# Designing a minibinder against a Marinovum algicola nuclease

A tryptophan set in a loop is the largest residue at our site on this nuclease from Marinovum algicola. The site also includes a loop tyrosine, several isoleucines and alanines, and a helical stretch rich in arginine. All structures and binding outcomes here come from computation rather than measurement.

Target sequence: MNARKTILMTALTLCAGLPVAAAETLRGEIWAYVHPDDGYAEALDSVRVADQRVRLANIDNVQMSDRDARRALRAIDNSIGGKPAVCRITHIDGKGRLNGTCKIGQWDVGDILVKAGYAFHR

Starting binder, 74 residues: SSEDEEFEKRMQRMMQQLQEMFEEFMKSMEESGGPEGKLTPSQQSMLEEFLLMFDIFLEQLKEYLREKEEEKKS

The predicted pose of the binder on its target:
């Protein structure tokens, strides 16, 4: 089978009008998200898995100084960084960012951040 | 300074979370232990989560202390 037939069969399924729950799953080592263009506090709602930013959809940021946020990001990297994680992507927001939830084993990373005092549950 | 005060409040809240997690684990141990003194899968999960959170607490404290030591040298 060639790629055109595979694409066409997928498109026909969608055109049949059946609700298709498309879930994208990212697997890889989890790291704190750090980017030169983002402030440290803004970065706390996100992680990096499979070399992509995942904004954690189940949390919101707390107010904290850049220094506190830098400590938090380093603590995350030094504690959970490099562990295998699985992220389920739920949507792409208006800024083009992947949004979803991530787990290390059975633990939700958003829950970990809330318990650490870095975030609130949404 | 106010930044030190905010850090201390955050660490105190995190300590409260750690205490609550440990108390929940101890309550589980009091209500039912696993066979032959082993932890149940649920108790093992509680302990692993506690240790992860405690590690995050320690890493944040270590970074704060490093920053304070560097401020003294400058």
């Amino acid at each position: 089978m060639n790629a055109r037939k595979t694409i066409l069969m997928t498109a026909l399924t969608l055109c049949a009008g059946l609700p298709v729950a498309a879930a994208e799953t990212l697997r890889g080592e989890i790291w704190a998200y750090v980017h030169p263009d983002d402030g440290y506090a803004e970065a706390l709602d996100s992680v990096r898995v499979a070399d992509q930013r995942v904004r954690l959809a189940n949390i919101d940021n707390v107010q904290m100084s850049d220094r506190d946020a830098r400590r938090a990001l380093r603590a995350i990297d030094n504690s959970i960084g490099g562990k295998p994680a699985v992220c389920r992507i739920t949507h792409i927001d208006g800024k083009g960012r992947l949004n979803g939830t991530c787990k290390i084993g059975q633990w939700d990373v958003g829950d970990i951040l809330v318990k650490a005092g870095y975030a609130f549950h949404r | 300074s106010s930044e030190d005060e905010e850090f201390e409040k955050r660490m105190q809240r995190m300590m409260q979370q750690l205490q609550e997690m440990f108390e929940e684990f101890m309550k589980s141990m009091e209500e039912s232990g696993g066979p032959e003194g082993k932890l149940t899968p649920s108790q093992q999960s509680m302990l692993e989560e506690f240790l992860l959170m405690f590690d995050i607490f320690l890493e944040q404290l270590k970074e704060y202390l490093r920053e304070k030591e560097e401020e003294k040298k400058s």

The binder meets the target with two helices. Each candidate makes one edit to the current lead, the best design so far, and is compared with it. At first, that lead is the starting binder.

## p.Glu49Ser

The edit p.Glu49Ser is predicted to make binding weaker. In the binder's second helix, Glu49 lies against target Trp107 and forms a salt bridge with target Lys115. Serine is short and uncharged, so it probably cannot do either job, although the variant gives no reliable pose in which to check. Glu49 stays.

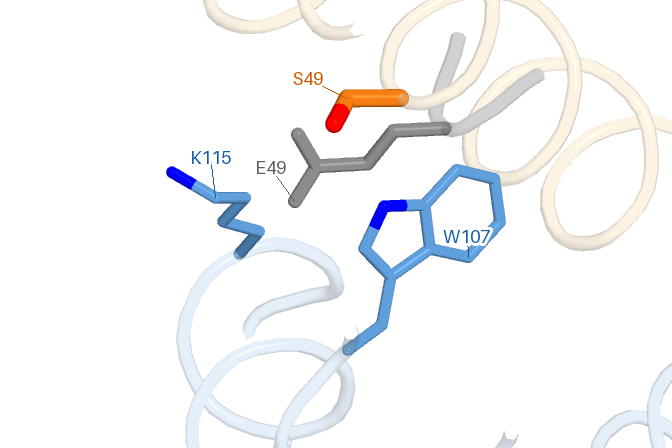
The p.Glu49Ser edit beside target Trp107 and Lys115, with the old side chain gray, the new one orange and target residues blue. Here and below, any dashes link polar atoms that lie close in one sampled model; only those that persist from model to model count as bonds in the text.

## p.Asp55Asn

Grafting p.Asp55Asn onto the current lead leaves its predicted grip about the same. Asp55, in the second helix, rests on target Ser79, whereas asparagine only grazes target Asn78 and Ser79. The two side chains are similar in shape, so the result suggests that negative charge matters little here. The edit is not kept.

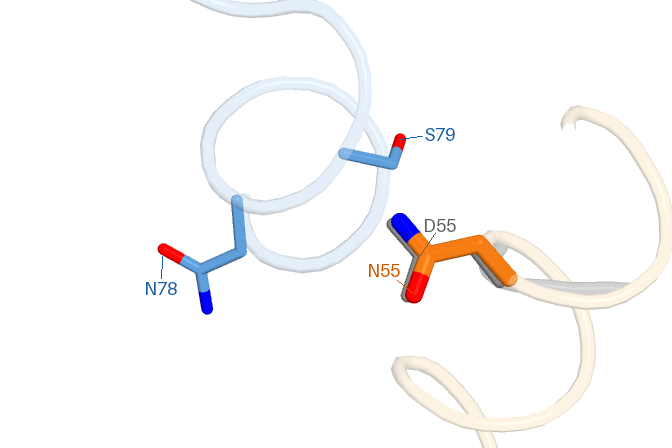
The p.Asp55Asn edit near target Asn78 and Ser79.

## p.Gln17Thr

In our computational screen, p.Gln17Thr is predicted to strengthen binding. This first-helix position packs against target Lys115 both before and after, so the contacts do not explain the gain. Threonine is shorter and less flexible than glutamine and may give up less freedom on binding, but that is conjecture. This candidate becomes the current lead.

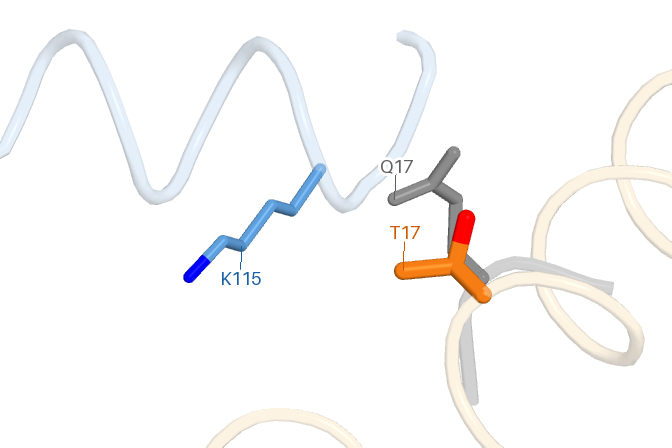
The p.Gln17Thr edit beside target Lys115.

## p.Asp55Glu

With p.Asp55Glu, predicted binding is hardly different. Glutamate keeps the charge, adds a methylene group and leans on target Ser79 just as aspartate does. Taken with the asparagine result, this suggests that binder position 55 tolerates modest changes in both length and charge. The lead keeps Asp55.

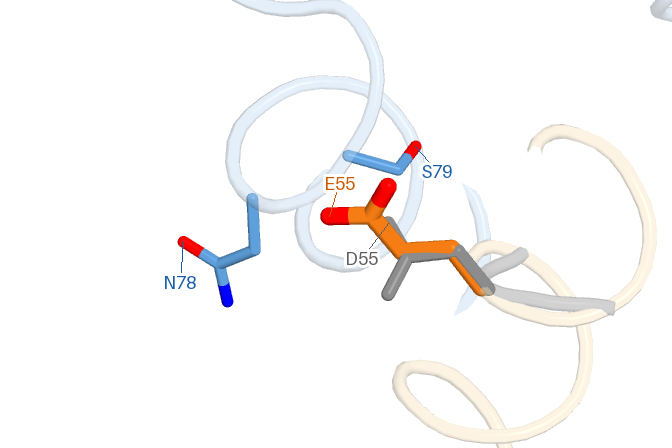
The p.Asp55Glu edit near target Asn78 and Ser79.

## p.Met53Asp

Introducing p.Met53Asp into the current lead greatly loosens its predicted grip. Met53, in the second helix, nestles against target Ile112, Lys115 and Ala116, and the aspartate variant cannot be placed on the target with confidence. A plausible reason is that this patch is largely nonpolar, since even lysine has a hydrocarbon stem. Aspartate would cover less of it and bring a charge that is costly to strip of water. Met53 is retained.

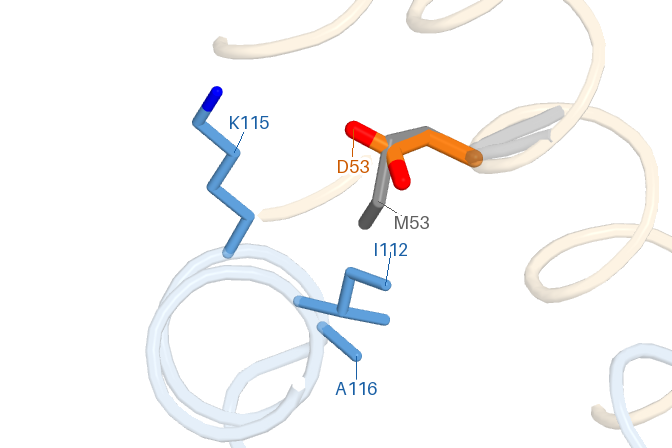
The p.Met53Asp variant laid onto the earlier design's pose, with target Ile112, Lys115 and Ala116.

## p.Glu71Thr

The screen predicts that p.Glu71Thr leaves binding essentially unchanged. Near the end of the second helix, binder Glu71 forms a salt bridge with target Arg67, while threonine makes no lasting contact. The bridge from binder Glu67 to target Arg70 also disappears. Ion pairs at an interface's edge often contribute little because water competes for both partners, which may be the case here. The lead is unchanged.

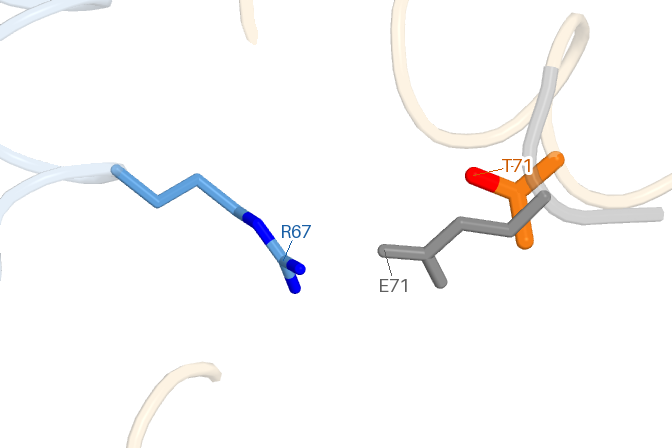
The p.Glu71Thr edit near target Arg67.

## p.Glu71Gln

The edit p.Glu71Gln makes no real difference to predicted binding. Glutamine has glutamate's length without its charge, and the salt bridge to target Arg67 gives way to a faint touch. Binder Ile56 also loses contact with target Tyr118. Both neutral replacements thus suggest that this bridge is dispensable. Glu71 remains, as neither improves on it.

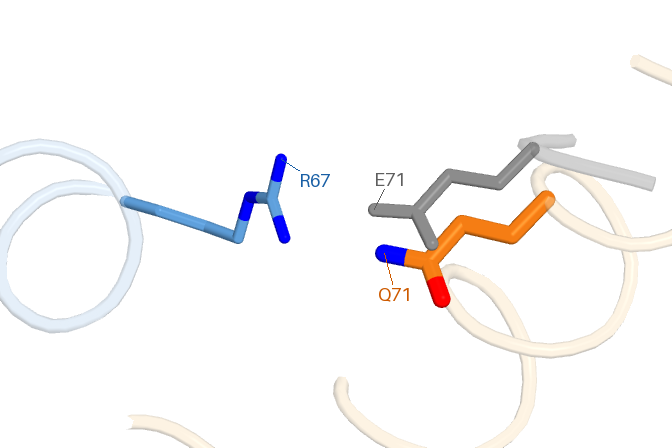
The p.Glu71Gln edit near target Arg67.

## p.Glu59Gln

Adding p.Glu59Gln to the current lead leaves its modelled grip much as it was. In the second helix, Glu59 packs against target Ala75 and Asn78 and hydrogen-bonds to the latter. Glutamine preserves these interactions, which makes chemical sense because hydrogen bonding to asparagine requires no charge. The edit is set aside.

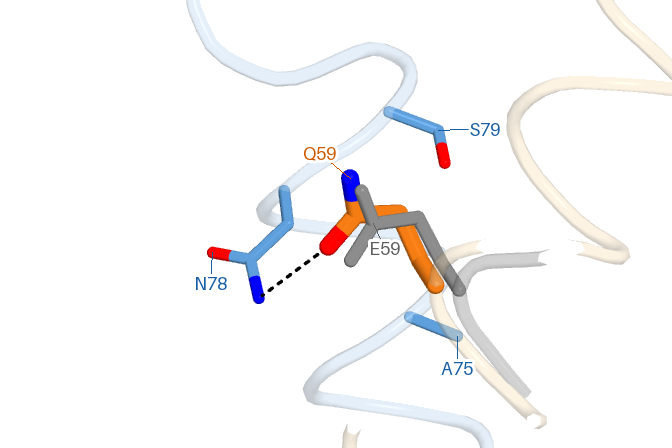
The p.Glu59Gln edit with target Ala75, Asn78 and Ser79.

## p.Glu6Met

In the screen, p.Glu6Met is predicted to leave binding about the same. Glu6, in the first helix, sits near target Asp68, another negative charge. Methionine removes that pairing but only brushes target Gln63, while binder Glu67 loses its bridge to target Arg70 and its packing on target Arg71. Any relief of repulsion may be small or offset by these losses. Glu6 stays.

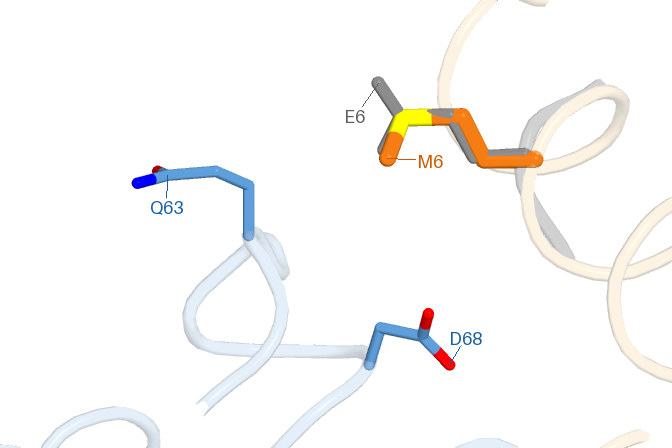
The p.Glu6Met edit near target Gln63 and Asp68.

## p.Met14Phe

The edit p.Met14Phe makes predicted binding stronger. Both side chains reach from the first helix to target Ala116. Elsewhere, binder Phe7 gains contact with target Asp68, while binder Arg10 loses its packing on target Tyr118 and its hydrogen bond to the backbone of target Gly117. These mixed changes do not settle the cause, though a flat, rigid ring may cover the small alanine better than a flexible chain does. The new lead carries Thr17 and Phe14.

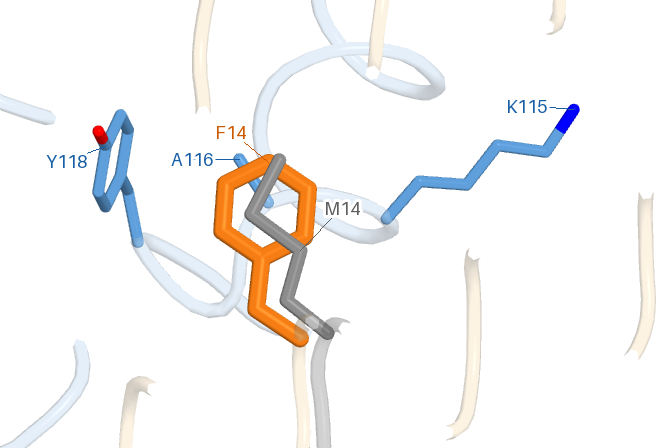
The p.Met14Phe edit with target Lys115, Ala116 and Tyr118.

## p.Arg13Gly

Grafting p.Arg13Gly onto the current lead leaves its computed grip roughly unchanged. Neither residue at this first-helix position makes sustained contact with the target, which probably explains the tolerance, although binder Phe7 slips away from target Asp68. Glycine generally destabilizes helices, so an even binding result does not show that it is harmless to folding. Arg13 is retained.

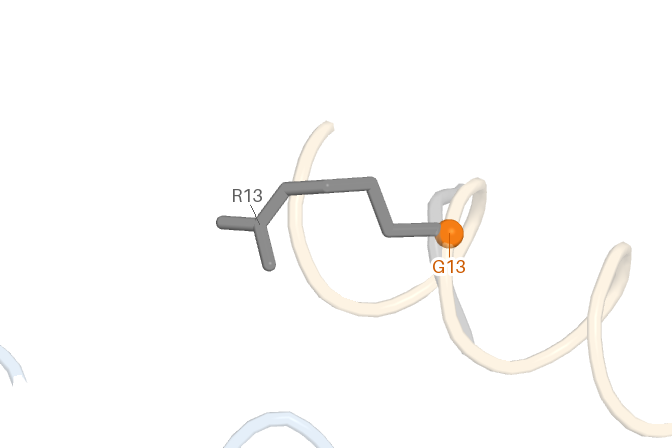
The p.Arg13Gly edit, with no target residue close enough to be drawn.

## p.Gln60Tyr

Our screen predicts that p.Gln60Tyr strengthens binding. Gln60, in the second helix, packs against and hydrogen-bonds to target Tyr118. Tyrosine keeps the packing, extends it to target Asp68, Arg71 and Ala72, and hydrogen-bonds to Asp68 instead. The likely advantage is a broad ring that spans the target's helix and loop, tipped with a hydroxyl suited to a carboxylate.

Other binder residues adjust too. Glu6 now hydrogen-bonds to target Ser65, including its backbone, and packs against target Asp68. Meanwhile, Glu3, Phe7 and Ile56 lose their packing on target Ser65, Asp68 and Tyr118, respectively. Tyr60 joins Thr17 and Phe14 in the current lead.

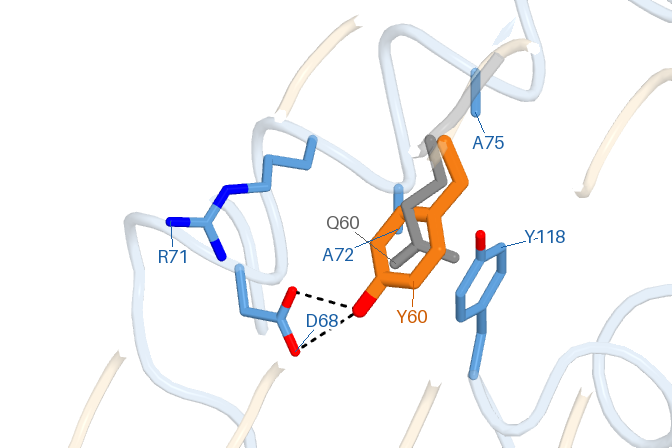
The p.Gln60Tyr edit among target Asp68, Arg71, Ala72, Ala75 and Tyr118.

## p.Glu67Met

With p.Glu67Met, binding is predicted to be about the same. Binder Glu67, in the second helix, forms salt bridges with target Arg67, Arg70 and Arg71 and packs against the last. Methionine gives up the bridges but lies along Arg67 and Arg71. Binder Ile56 gains contact with target Ile76, while binder Phe7 and Asp55 lose their packing on target Arg71 and Ser79, respectively. Nonpolar contact with the arginine stems may compensate for the missing charge. The lead keeps Glu67.

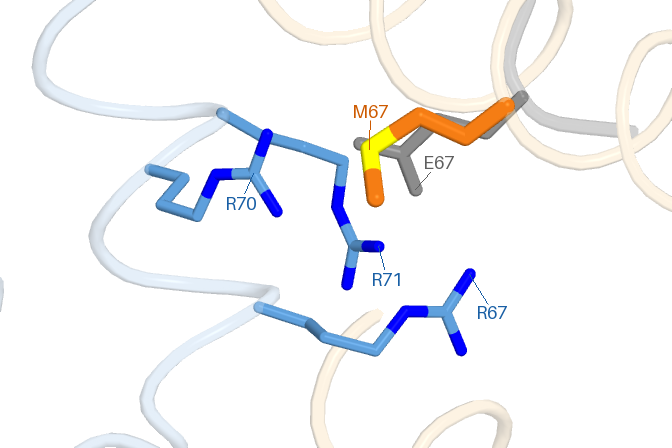
The p.Glu67Met edit with target Arg67, Arg70 and Arg71.

## p.Phe14Trp

Placing p.Phe14Trp in the current lead loosens its predicted grip. Tryptophan still rests on target Ala116, but binder Phe7 loses contact with target Arg71, and binder Tyr60 with target Tyr118. In exchange, binder Glu3 forms a salt bridge with target Arg71, and binder Thr17 hydrogen-bonds to the backbone of target Lys115. The larger ring may shift the binder enough to spoil packing worth more than these polar gains. Phe14 stays.

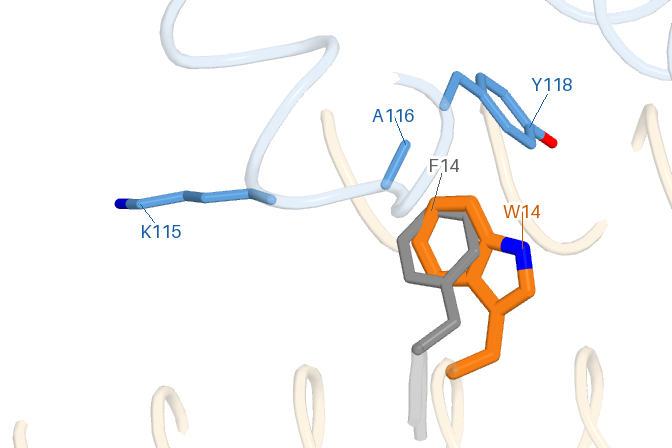
The p.Phe14Trp edit with target Lys115, Ala116 and Tyr118.

## p.Tyr60Val

In the screen, p.Tyr60Val is predicted to weaken binding. Valine touches only target Ala75, giving up tyrosine's hydrogen bond to target Asp68 and its packing on target Asp68, Arg71, Ala72 and Tyr118. Binder Glu6 also loses its hydrogen bonds to target Ser65 and its packing on Asp68. Since tyrosine outperforms both glutamine and valine, the position seems to reward a broad ring with a polar tip, though these candidates cannot separate the two features. Tyr60 is kept.

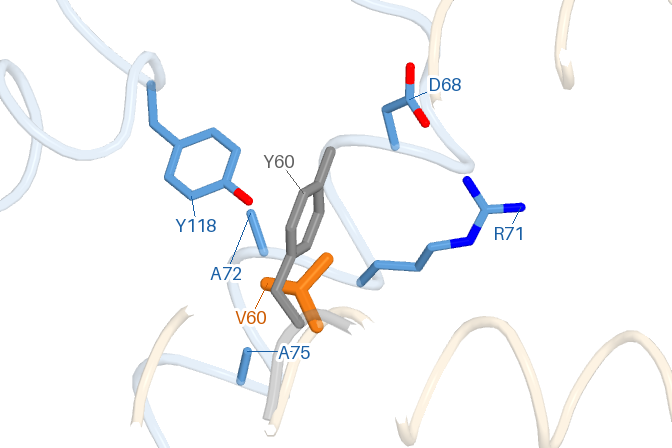
The p.Tyr60Val edit among target Asp68, Arg71, Ala72, Ala75 and Tyr118.

## p.Arg66Met

The edit p.Arg66Met makes little difference to predicted binding. Binder Arg66, in the second helix, lies near the similarly charged target Arg74. Methionine removes that pairing but finds no stable contact of its own. Water may already screen the repulsion, leaving little to gain. The lead is unchanged.

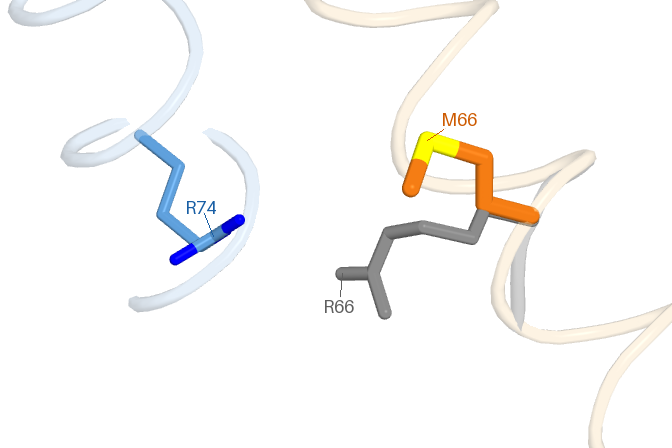
The p.Arg66Met edit near target Arg74.

## p.Glu59Gln with Phe14 and Tyr60 present

Grafting p.Glu59Gln onto the current lead again leaves its predicted grip about the same. Here Glu59 packs against target Ala75, Asn78 and Ser79, and glutamine keeps the first two. Binder Asp55 switches from packing on Ser79 to hydrogen bonding with it, and binder Ile56 moves from target Ile80 to Ile76. In both backgrounds, then, charge at binder position 59 appears optional. Glu59 remains.

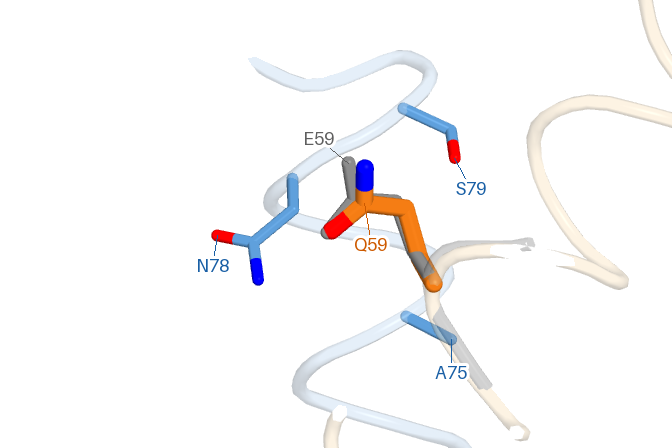
The p.Glu59Gln edit with target Ala75, Asn78 and Ser79.

## The final design

The best design carries p.Gln17Thr, p.Met14Phe and p.Gln60Tyr. It is predicted to bind far better than the starting binder, and its interface is modelled with confidence.

Final sequence: SSEDEEFEKRMQRFMQTLQEMFEEFMKSMEESGGPEGKLTPSQQSMLEEFLLMFDIFLEYLKEYLREKEEEKKS

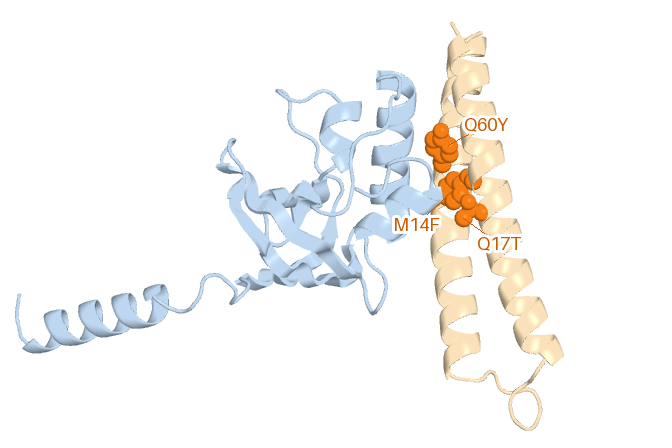
The whole final complex, with the target pale blue, the binder pale orange and the side chains that differ from the start shown as orange spheres.

## What this target wants from a binder

The predictions favor nonpolar cover over target Ile112, Lys115 and Ala116, supplied by binder Met53 and Phe14. Beside them, they favor threonine over glutamine at binder position 17, and Glu49, long and acidic, against target Trp107 and Lys115. At binder position 60 they favor tyrosine, which reaches target Tyr118 and hydrogen-bonds to target Asp68.

Binder Leu52 and Ile56 pack around target Ile80, binder Arg10 pairs with target Asp68 and regains its contacts with Gly117 and Tyr118, and binder Glu63 pairs with target Arg74. These positions are not edited, so their importance is untested.

The predictions argue against aspartate at binder position 53 above all, and also against serine at 49, valine at 60 and tryptophan at 14. Removing a single charge at binder position 6, 13, 55, 59, 66, 67 or 71 changes little. Overall, they favor well-sized side chains around the target's Ala116 and Tyr118 over adjustments to peripheral charge.